# Designing a nanobody against UPF0201 protein CSUB_C1074

Target, CSUB_C1074 from Caldiarchaeum subterraneum: MNLSATVTAPVNFTEDEEKVAKALLNIFPKAVLIQKGDGKVVAHVEGTAGFEKLRMIIRSRRIRNTVRALLNKGLRDNTVTFYLNKQAASVGKVSFFEEGEVMALGPITVVVETDEPKKFIEWLTE

Starting nanobody binder, numbered sequentially along the chain: DVQLQESGGGLVQAGGSLRLSCAASGSVSSFDNMGWWRQAPGKEREFVARISNDGDTELADSVKGRFTISIDSAENTLALQMNRLKPEDTAVYYCFAYSGRPYWGQGTQVTVSS

All structures and shifts in binding here come from computation, not measurement.

## Mutant 1: D32I and F96M

Binder D32, in CDR1, rests against target Q35, and binder F96, in CDR3, against target I34 and H44. What happens to binding with D32I and F96M?

Result: Predicted binding improves, and this mutant becomes the baseline. I32 still meets target Q35, M96 only grazes target I34, and binder R50 gains contact with target V32. Neither change can be credited alone.

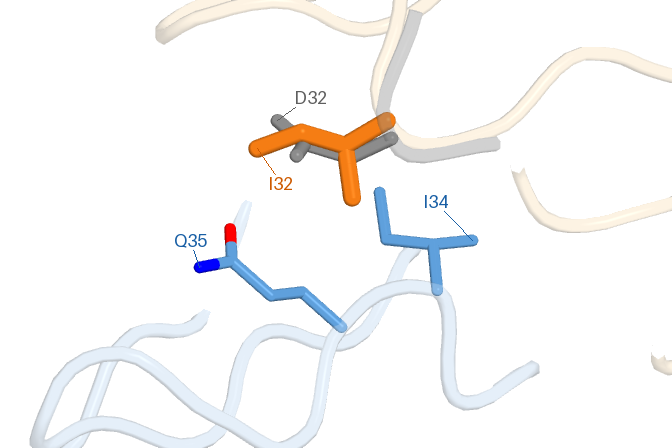
D32I beside target I34 and Q35, with the old side chain gray, the new one orange and target residues blue. Dashes in these pictures mark polar contacts in a single prediction; the description keeps to bonds found in a majority of the models.

## Mutant 2: I32D and N33S

Binder I32 touches target Q35, while its neighbor N33 touches target I34 and hydrogen-bonds to its backbone. How do I32D and N33S change affinity?

Result: They probably lower it, so the baseline stays. S33 keeps the hydrogen bond but loses the packing, and D32 sits near the like charge of target D38. Either could contribute.

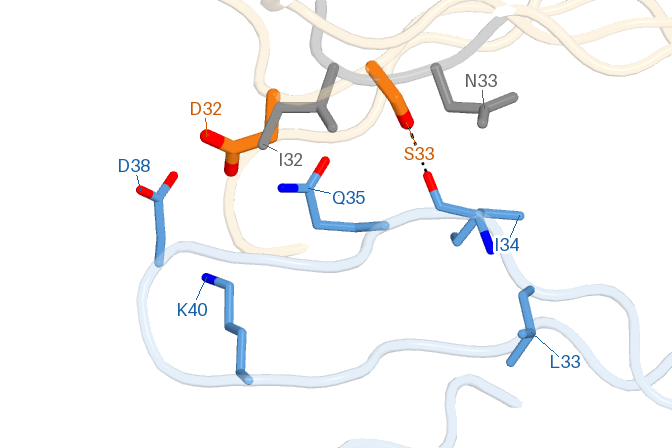
I32D and N33S with target L33, I34, Q35, D38 and K40.

## Mutant 3: N33T

Binder N33 holds target I34 through packing and a backbone hydrogen bond. Does N33T make the binder stick better?

Result: Yes, modelled binding improves, and T33 joins the baseline. Both contacts persist. Threonine's branched side chain may hold its hydroxyl more steadily, though the contacts alone do not explain the gain.

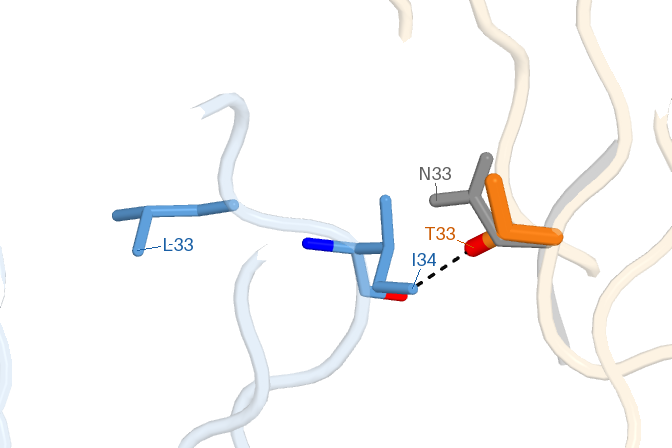
N33T with target L33 and I34.

## Mutant 4: M96F and P102K

In the binder's CDR3, M96 has no lasting target contact and P102 just brushes target T6. Would M96F and P102K disrupt binding?

Result: No, they enhance predicted binding, and both enter the baseline. F96 rests on target I34 again. K102 lies along target T6 and H44, hydrogen-bonding to both and to the backbone of target A5. Lysine's reach and amino group plausibly suit these polar strand sites, but the restored ring may also help.

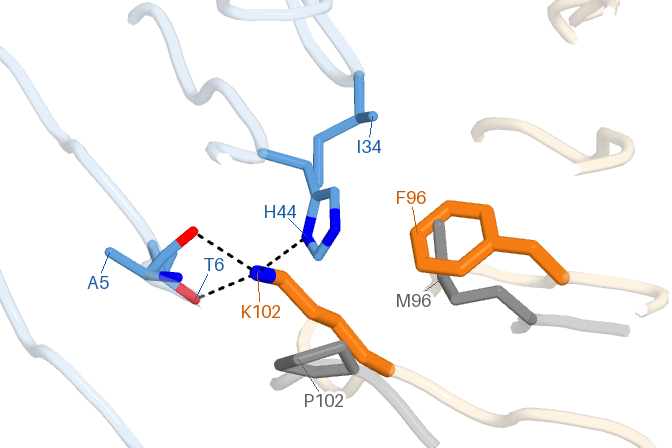
P102K and M96F with target A5, T6, I34 and H44.

## Mutant 5: I32Q and T33F

Binder I32 meets target Q35, and binder T33 bonds to the backbone of target I34. What happens to binding if we go with I32Q and T33F?

Result: Predicted binding gets weaker. Q32 still meets target Q35. F33 spreads over target V32, L33 and I34, but its ring cannot supply the hydrogen bond, a possible cause of the loss.

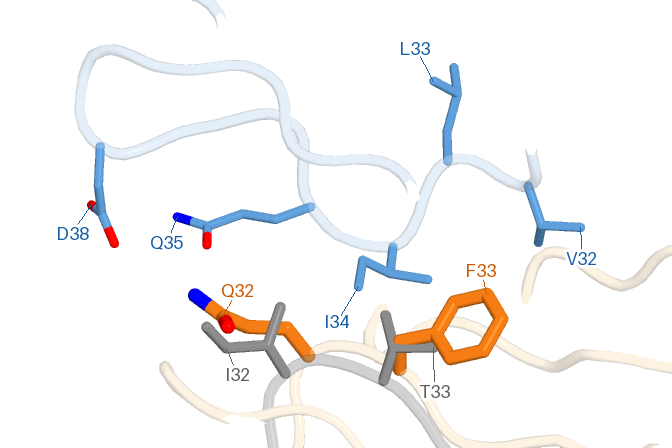
T33F and I32Q with target V32, L33, I34, Q35 and D38.

## Mutant 6: Y98W

Binder Y98, in CDR3, lies against target I34 and Q35. How does Y98W change affinity?

Result: It probably leaves it about unchanged, so Y98 stays. W98 covers target I34 and V42 and hydrogen-bonds to target Q35. A larger aromatic ring seems to fit without adding benefit.

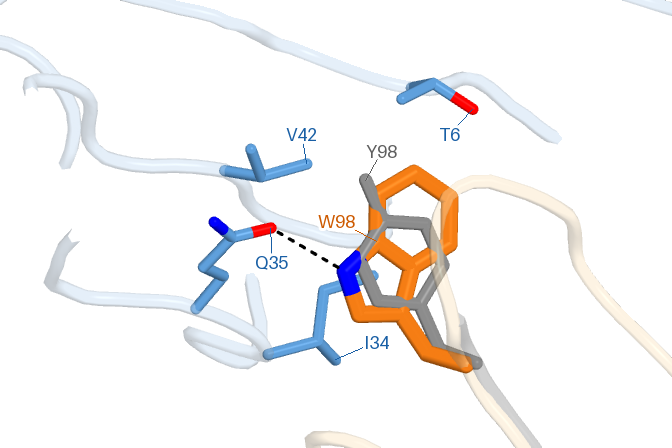
Y98W with target T6, I34, Q35 and V42.

## Mutant 7: T33F and Y98F

Binder T33 bonds to the backbone of target I34, a residue that binder Y98 also touches. Do T33F and Y98F make the binder stick better?

Result: No, predicted binding is far worse. The binder docks differently, with F33 on target T66 and L70, and F98 on target L70 and E98. Losing the backbone hydrogen bond may help unseat it.

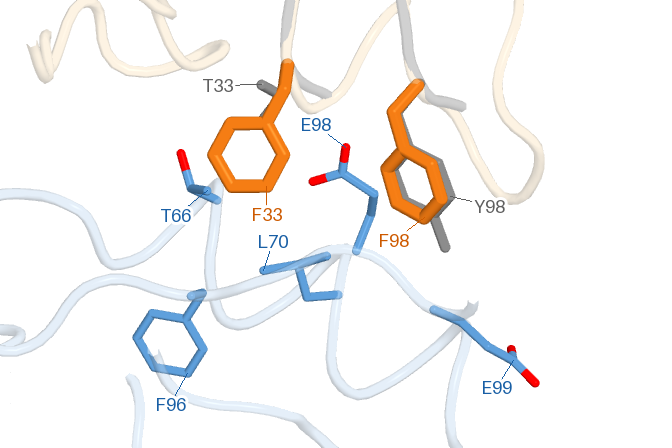
T33F and Y98F, with the old binder laid onto the new pose, beside target T66, L70, F96, E98 and E99.

## Mutant 8: I32W and F96V

Binder I32 contacts target Q35, and binder F96 contacts target I34. Would I32W and F96V disrupt binding?

Result: Yes, modelled binding is severely disrupted. W32 reaches target Q35, G37 and D38, while V96 has no stable contact. Valine may be too short, but M96 made little contact in an earlier baseline, so tryptophan's bulk is also suspect.

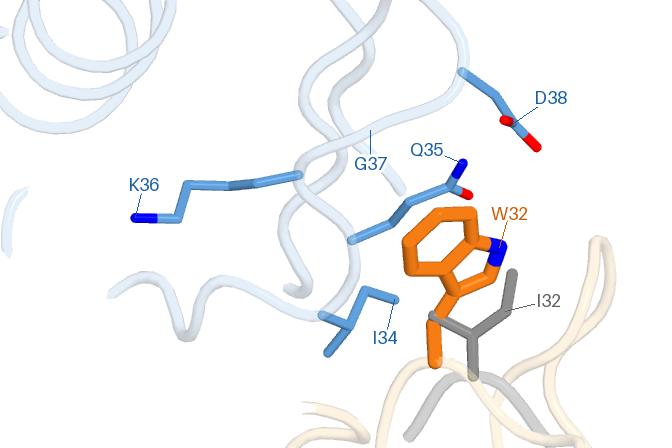
I32W with target I34, Q35, K36, G37 and D38.

## Mutant 9: Y98E

The ring of binder Y98 covers target I34 and Q35. What happens to binding with Y98E?

Result: Predicted binding gets much weaker, and no reliable pose emerges. Placing a charge where a ring covered nonpolar target I34 is likely costly, since a carboxylate prefers to stay in water.

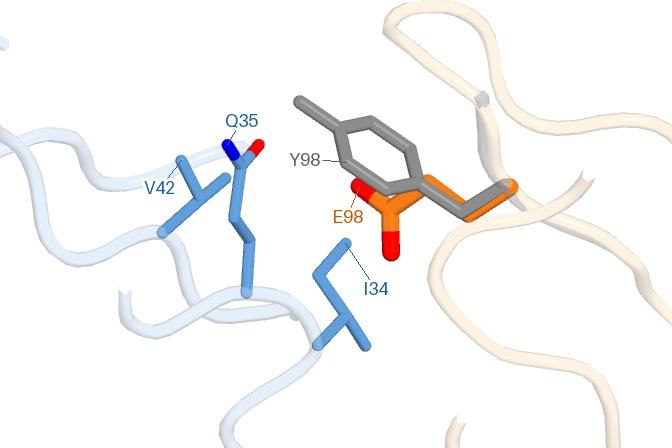
Y98E laid onto the baseline pose, with target I34, Q35 and V42.

## Mutant 10: E58D and K102W

Binder E58, in CDR2, grazes target V32, while binder K102 bonds to target A5, T6 and H44. How do E58D and K102W change affinity?

Result: They probably lower it sharply. D58 has no steady contact. W102 leans on target I34 and H44 but hydrogen-bonds only to target T6, and binder E44 loses its bond to the backbone of target A49. The lost bonds may matter, as may the shorter acid at 58.

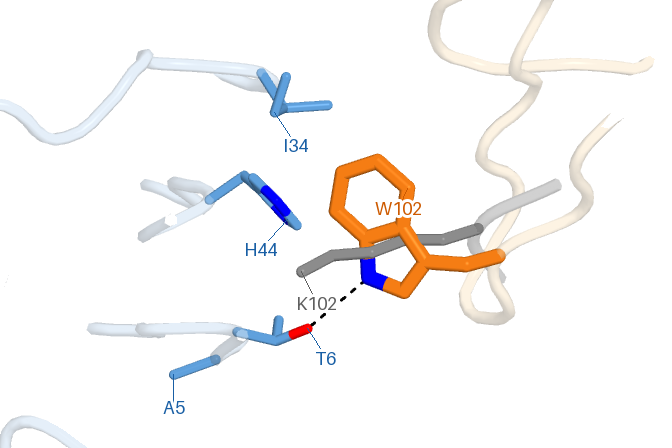
K102W with target A5, T6, I34 and H44.

## Mutant 11: F96T and K102D

Binder F96 sits on target I34, and binder K102 reaches target A5, T6 and H44. Do F96T and K102D make the binder stick better?

Result: No, computed binding is far worse, with no trustworthy pose. Both side chains shrink, and aspartate cannot donate lysine's hydrogen bonds, so two holds are probably weakened together.

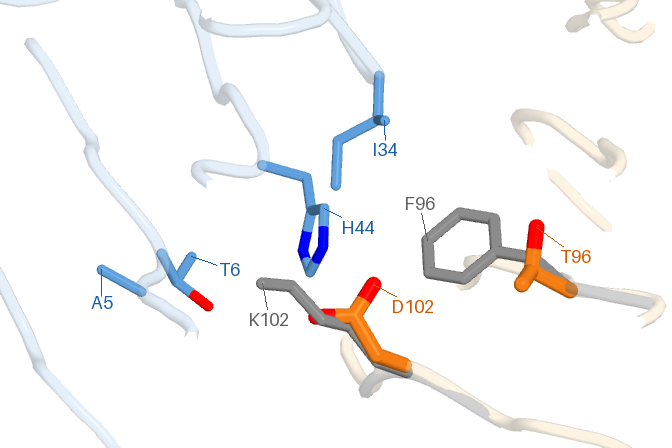
K102D and F96T laid onto the baseline pose, with target A5, T6, I34 and H44.

## Mutant 12: Y98N

Binder Y98 presses against target I34 and Q35. Would Y98N disrupt binding?

Result: Yes, predicted binding is badly disrupted, and the binder cannot be placed reliably. Asparagine is neutral, which suggests that losing the ring is damaging even without glutamate's charge.

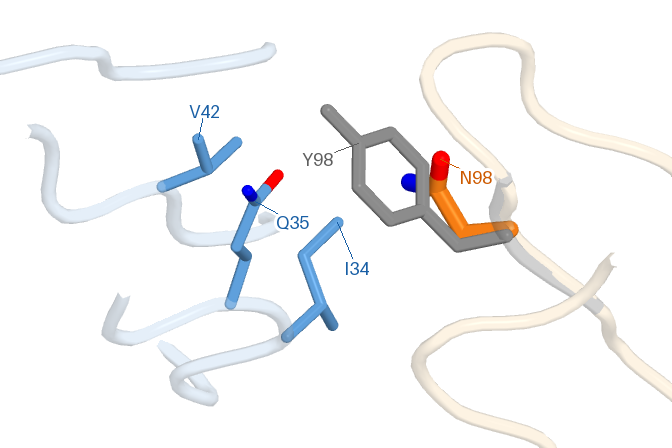
Y98N laid onto the baseline pose, with target I34, Q35 and V42.

## Mutant 13: T33S and R50N

Binder T33 holds target I34. Binder R50, in CDR2, touches target V32 and bonds to the backbone of target L33. What happens to binding with T33S and R50N?

Result: Predicted binding is roughly unchanged, and the baseline stays. S33 keeps both of threonine's contacts. N50 still touches target V32 but loses the backbone bond, which appears dispensable in this pairing.

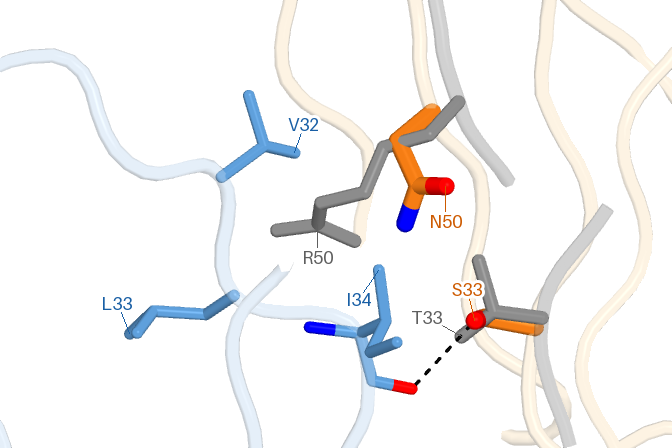
R50N and T33S with target V32, L33 and I34.

## Mutant 14: T33F and Y98M

Binder T33 bonds to the target backbone at I34, and binder Y98 covers target I34 and Q35. How do T33F and Y98M change affinity?

Result: They probably lower it greatly, and no convincing pose forms. The likely cost is losing the hydroxyl at 33 and the ring at 98 together.

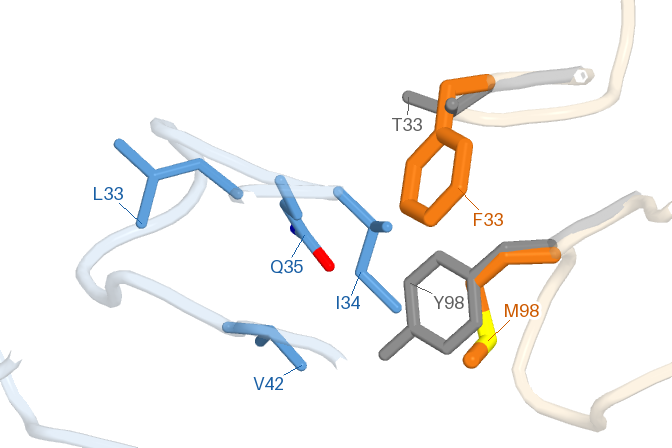
Y98M and T33F laid onto the baseline pose, with target L33, I34, Q35 and V42.

## Mutant 15: I32D and T33S

Binder I32 and T33 meet target Q35 and I34, respectively. Do I32D and T33S make the binder stick better?

Result: No, predicted binding is worse. Both positions keep their contacts, leaving the loss unexplained. Serine was tolerated alongside R50N, which points tentatively to aspartate.

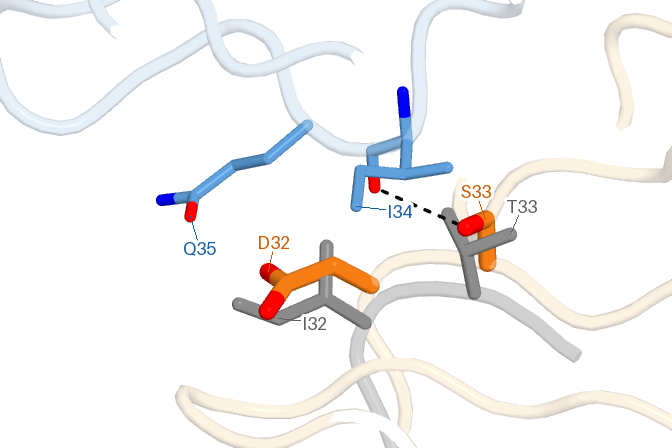
I32D and T33S with target I34 and Q35.

## Mutant 16: E58T

Binder E58 makes only glancing contact with target V32. Would E58T disrupt binding?

Result: Yes, modelled binding falls steeply, with no dependable pose. So slight a contact does not explain this; E58 may instead support the binder's own structure.

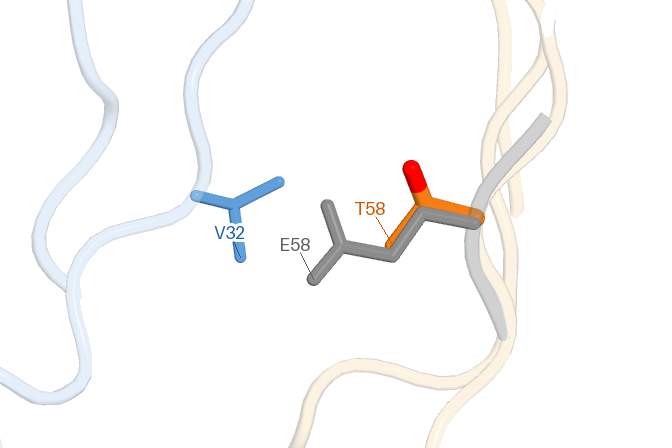
E58T laid onto the baseline pose, with target V32.

## Mutant 17: Y98F and K102E

Binder Y98 touches target I34 and Q35, and binder K102 bonds to target A5, T6 and H44. What happens to binding with Y98F and K102E?

Result: Predicted binding gets weaker. F98 keeps tyrosine's contacts and adds target V42. E102 bonds to target T6 and H44 but misses the A5 backbone, perhaps because glutamate cannot act as a donor.

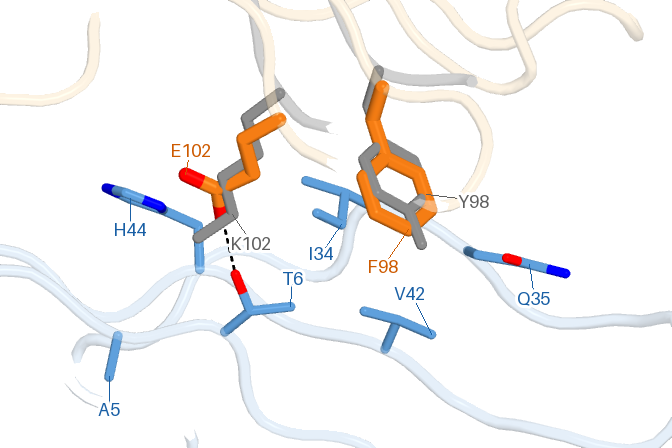
K102E and Y98F with target A5, T6, I34, Q35, V42 and H44.

## Mutant 18: I32E

Binder I32 rests on target Q35. How does I32E change affinity?

Result: It probably leaves it about the same, so I32 stays. E32 keeps that contact despite lying near negatively charged target D38. Charge repulsion alone therefore seems a poor explanation for the losses with I32D.

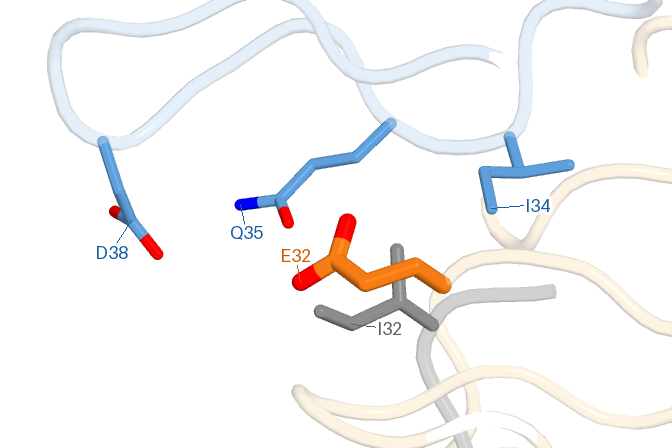
I32E with target I34, Q35 and D38.

## Mutant 19: Y98F and K102H

Binder Y98 lies on target I34 and Q35, while binder K102 links target A5, T6 and H44. Do Y98F and K102H make the binder stick better?

Result: No, predicted binding is far worse. F98 contacts target I34, Q35 and V42. H102 touches target T6 and H44 but bonds only to the latter. Histidine's shorter reach may be responsible, although Y98F is never tested alone.

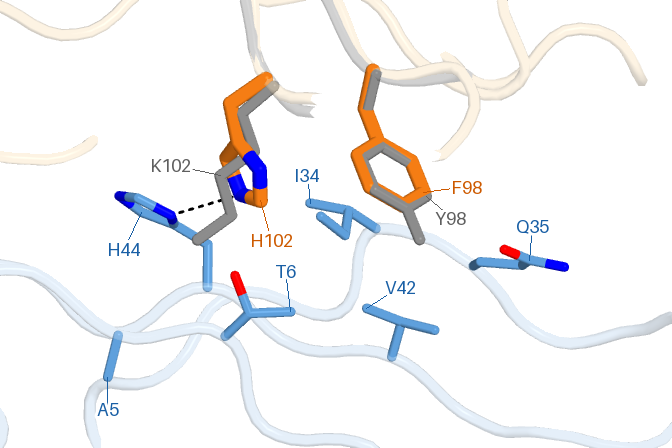
K102H and Y98F with target A5, T6, I34, Q35, V42 and H44.

## What this target wants from a binder

The best design is mutant 4, which carries D32I, N33T and P102K. It is predicted to bind far better than the starting nanobody, with a confidently modelled interface.

Final design: DVQLQESGGGLVQAGGSLRLSCAASGSVSSFITMGWWRQAPGKEREFVARISNDGDTELADSVKGRFTISIDSAENTLALQMNRLKPEDTAVYYCFAYSGRKYWGQGTQVTVSS

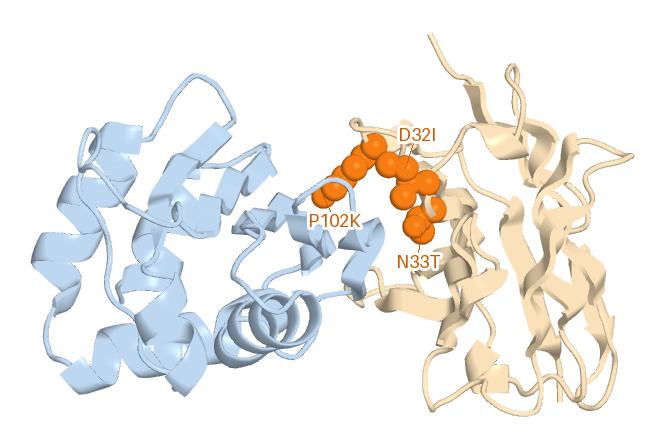
The final complex, with the target pale blue, the binder pale orange and side chains that differ from the start as orange spheres.

The predictions favor surrounding target I34. Binder position 33 does best with a small hydroxyl side chain, especially threonine, that bonds to the target backbone. Position 98 suits tyrosine or tryptophan, and phenylalanine at 96 adds packing, though its own contribution is not isolated. At 102, the favored residue is lysine, a long hydrogen-bond donor that reaches target A5, T6 and H44.

The binder's framework supplies further contacts, though no mutant changes these residues. Its W37 and F47 cover target V32, its E44 bonds to target T48 and A49, and its R45 forms a salt bridge with target E46.

Binder positions 32 and 50 appear more forgiving, while E58 is best kept despite its slight contact. The predictions argue against glutamate or asparagine at 98 and, on the evidence of paired changes, against aspartate or tryptophan at 32, phenylalanine at 33, short branched residues at 96, and acidic or aromatic replacements for K102.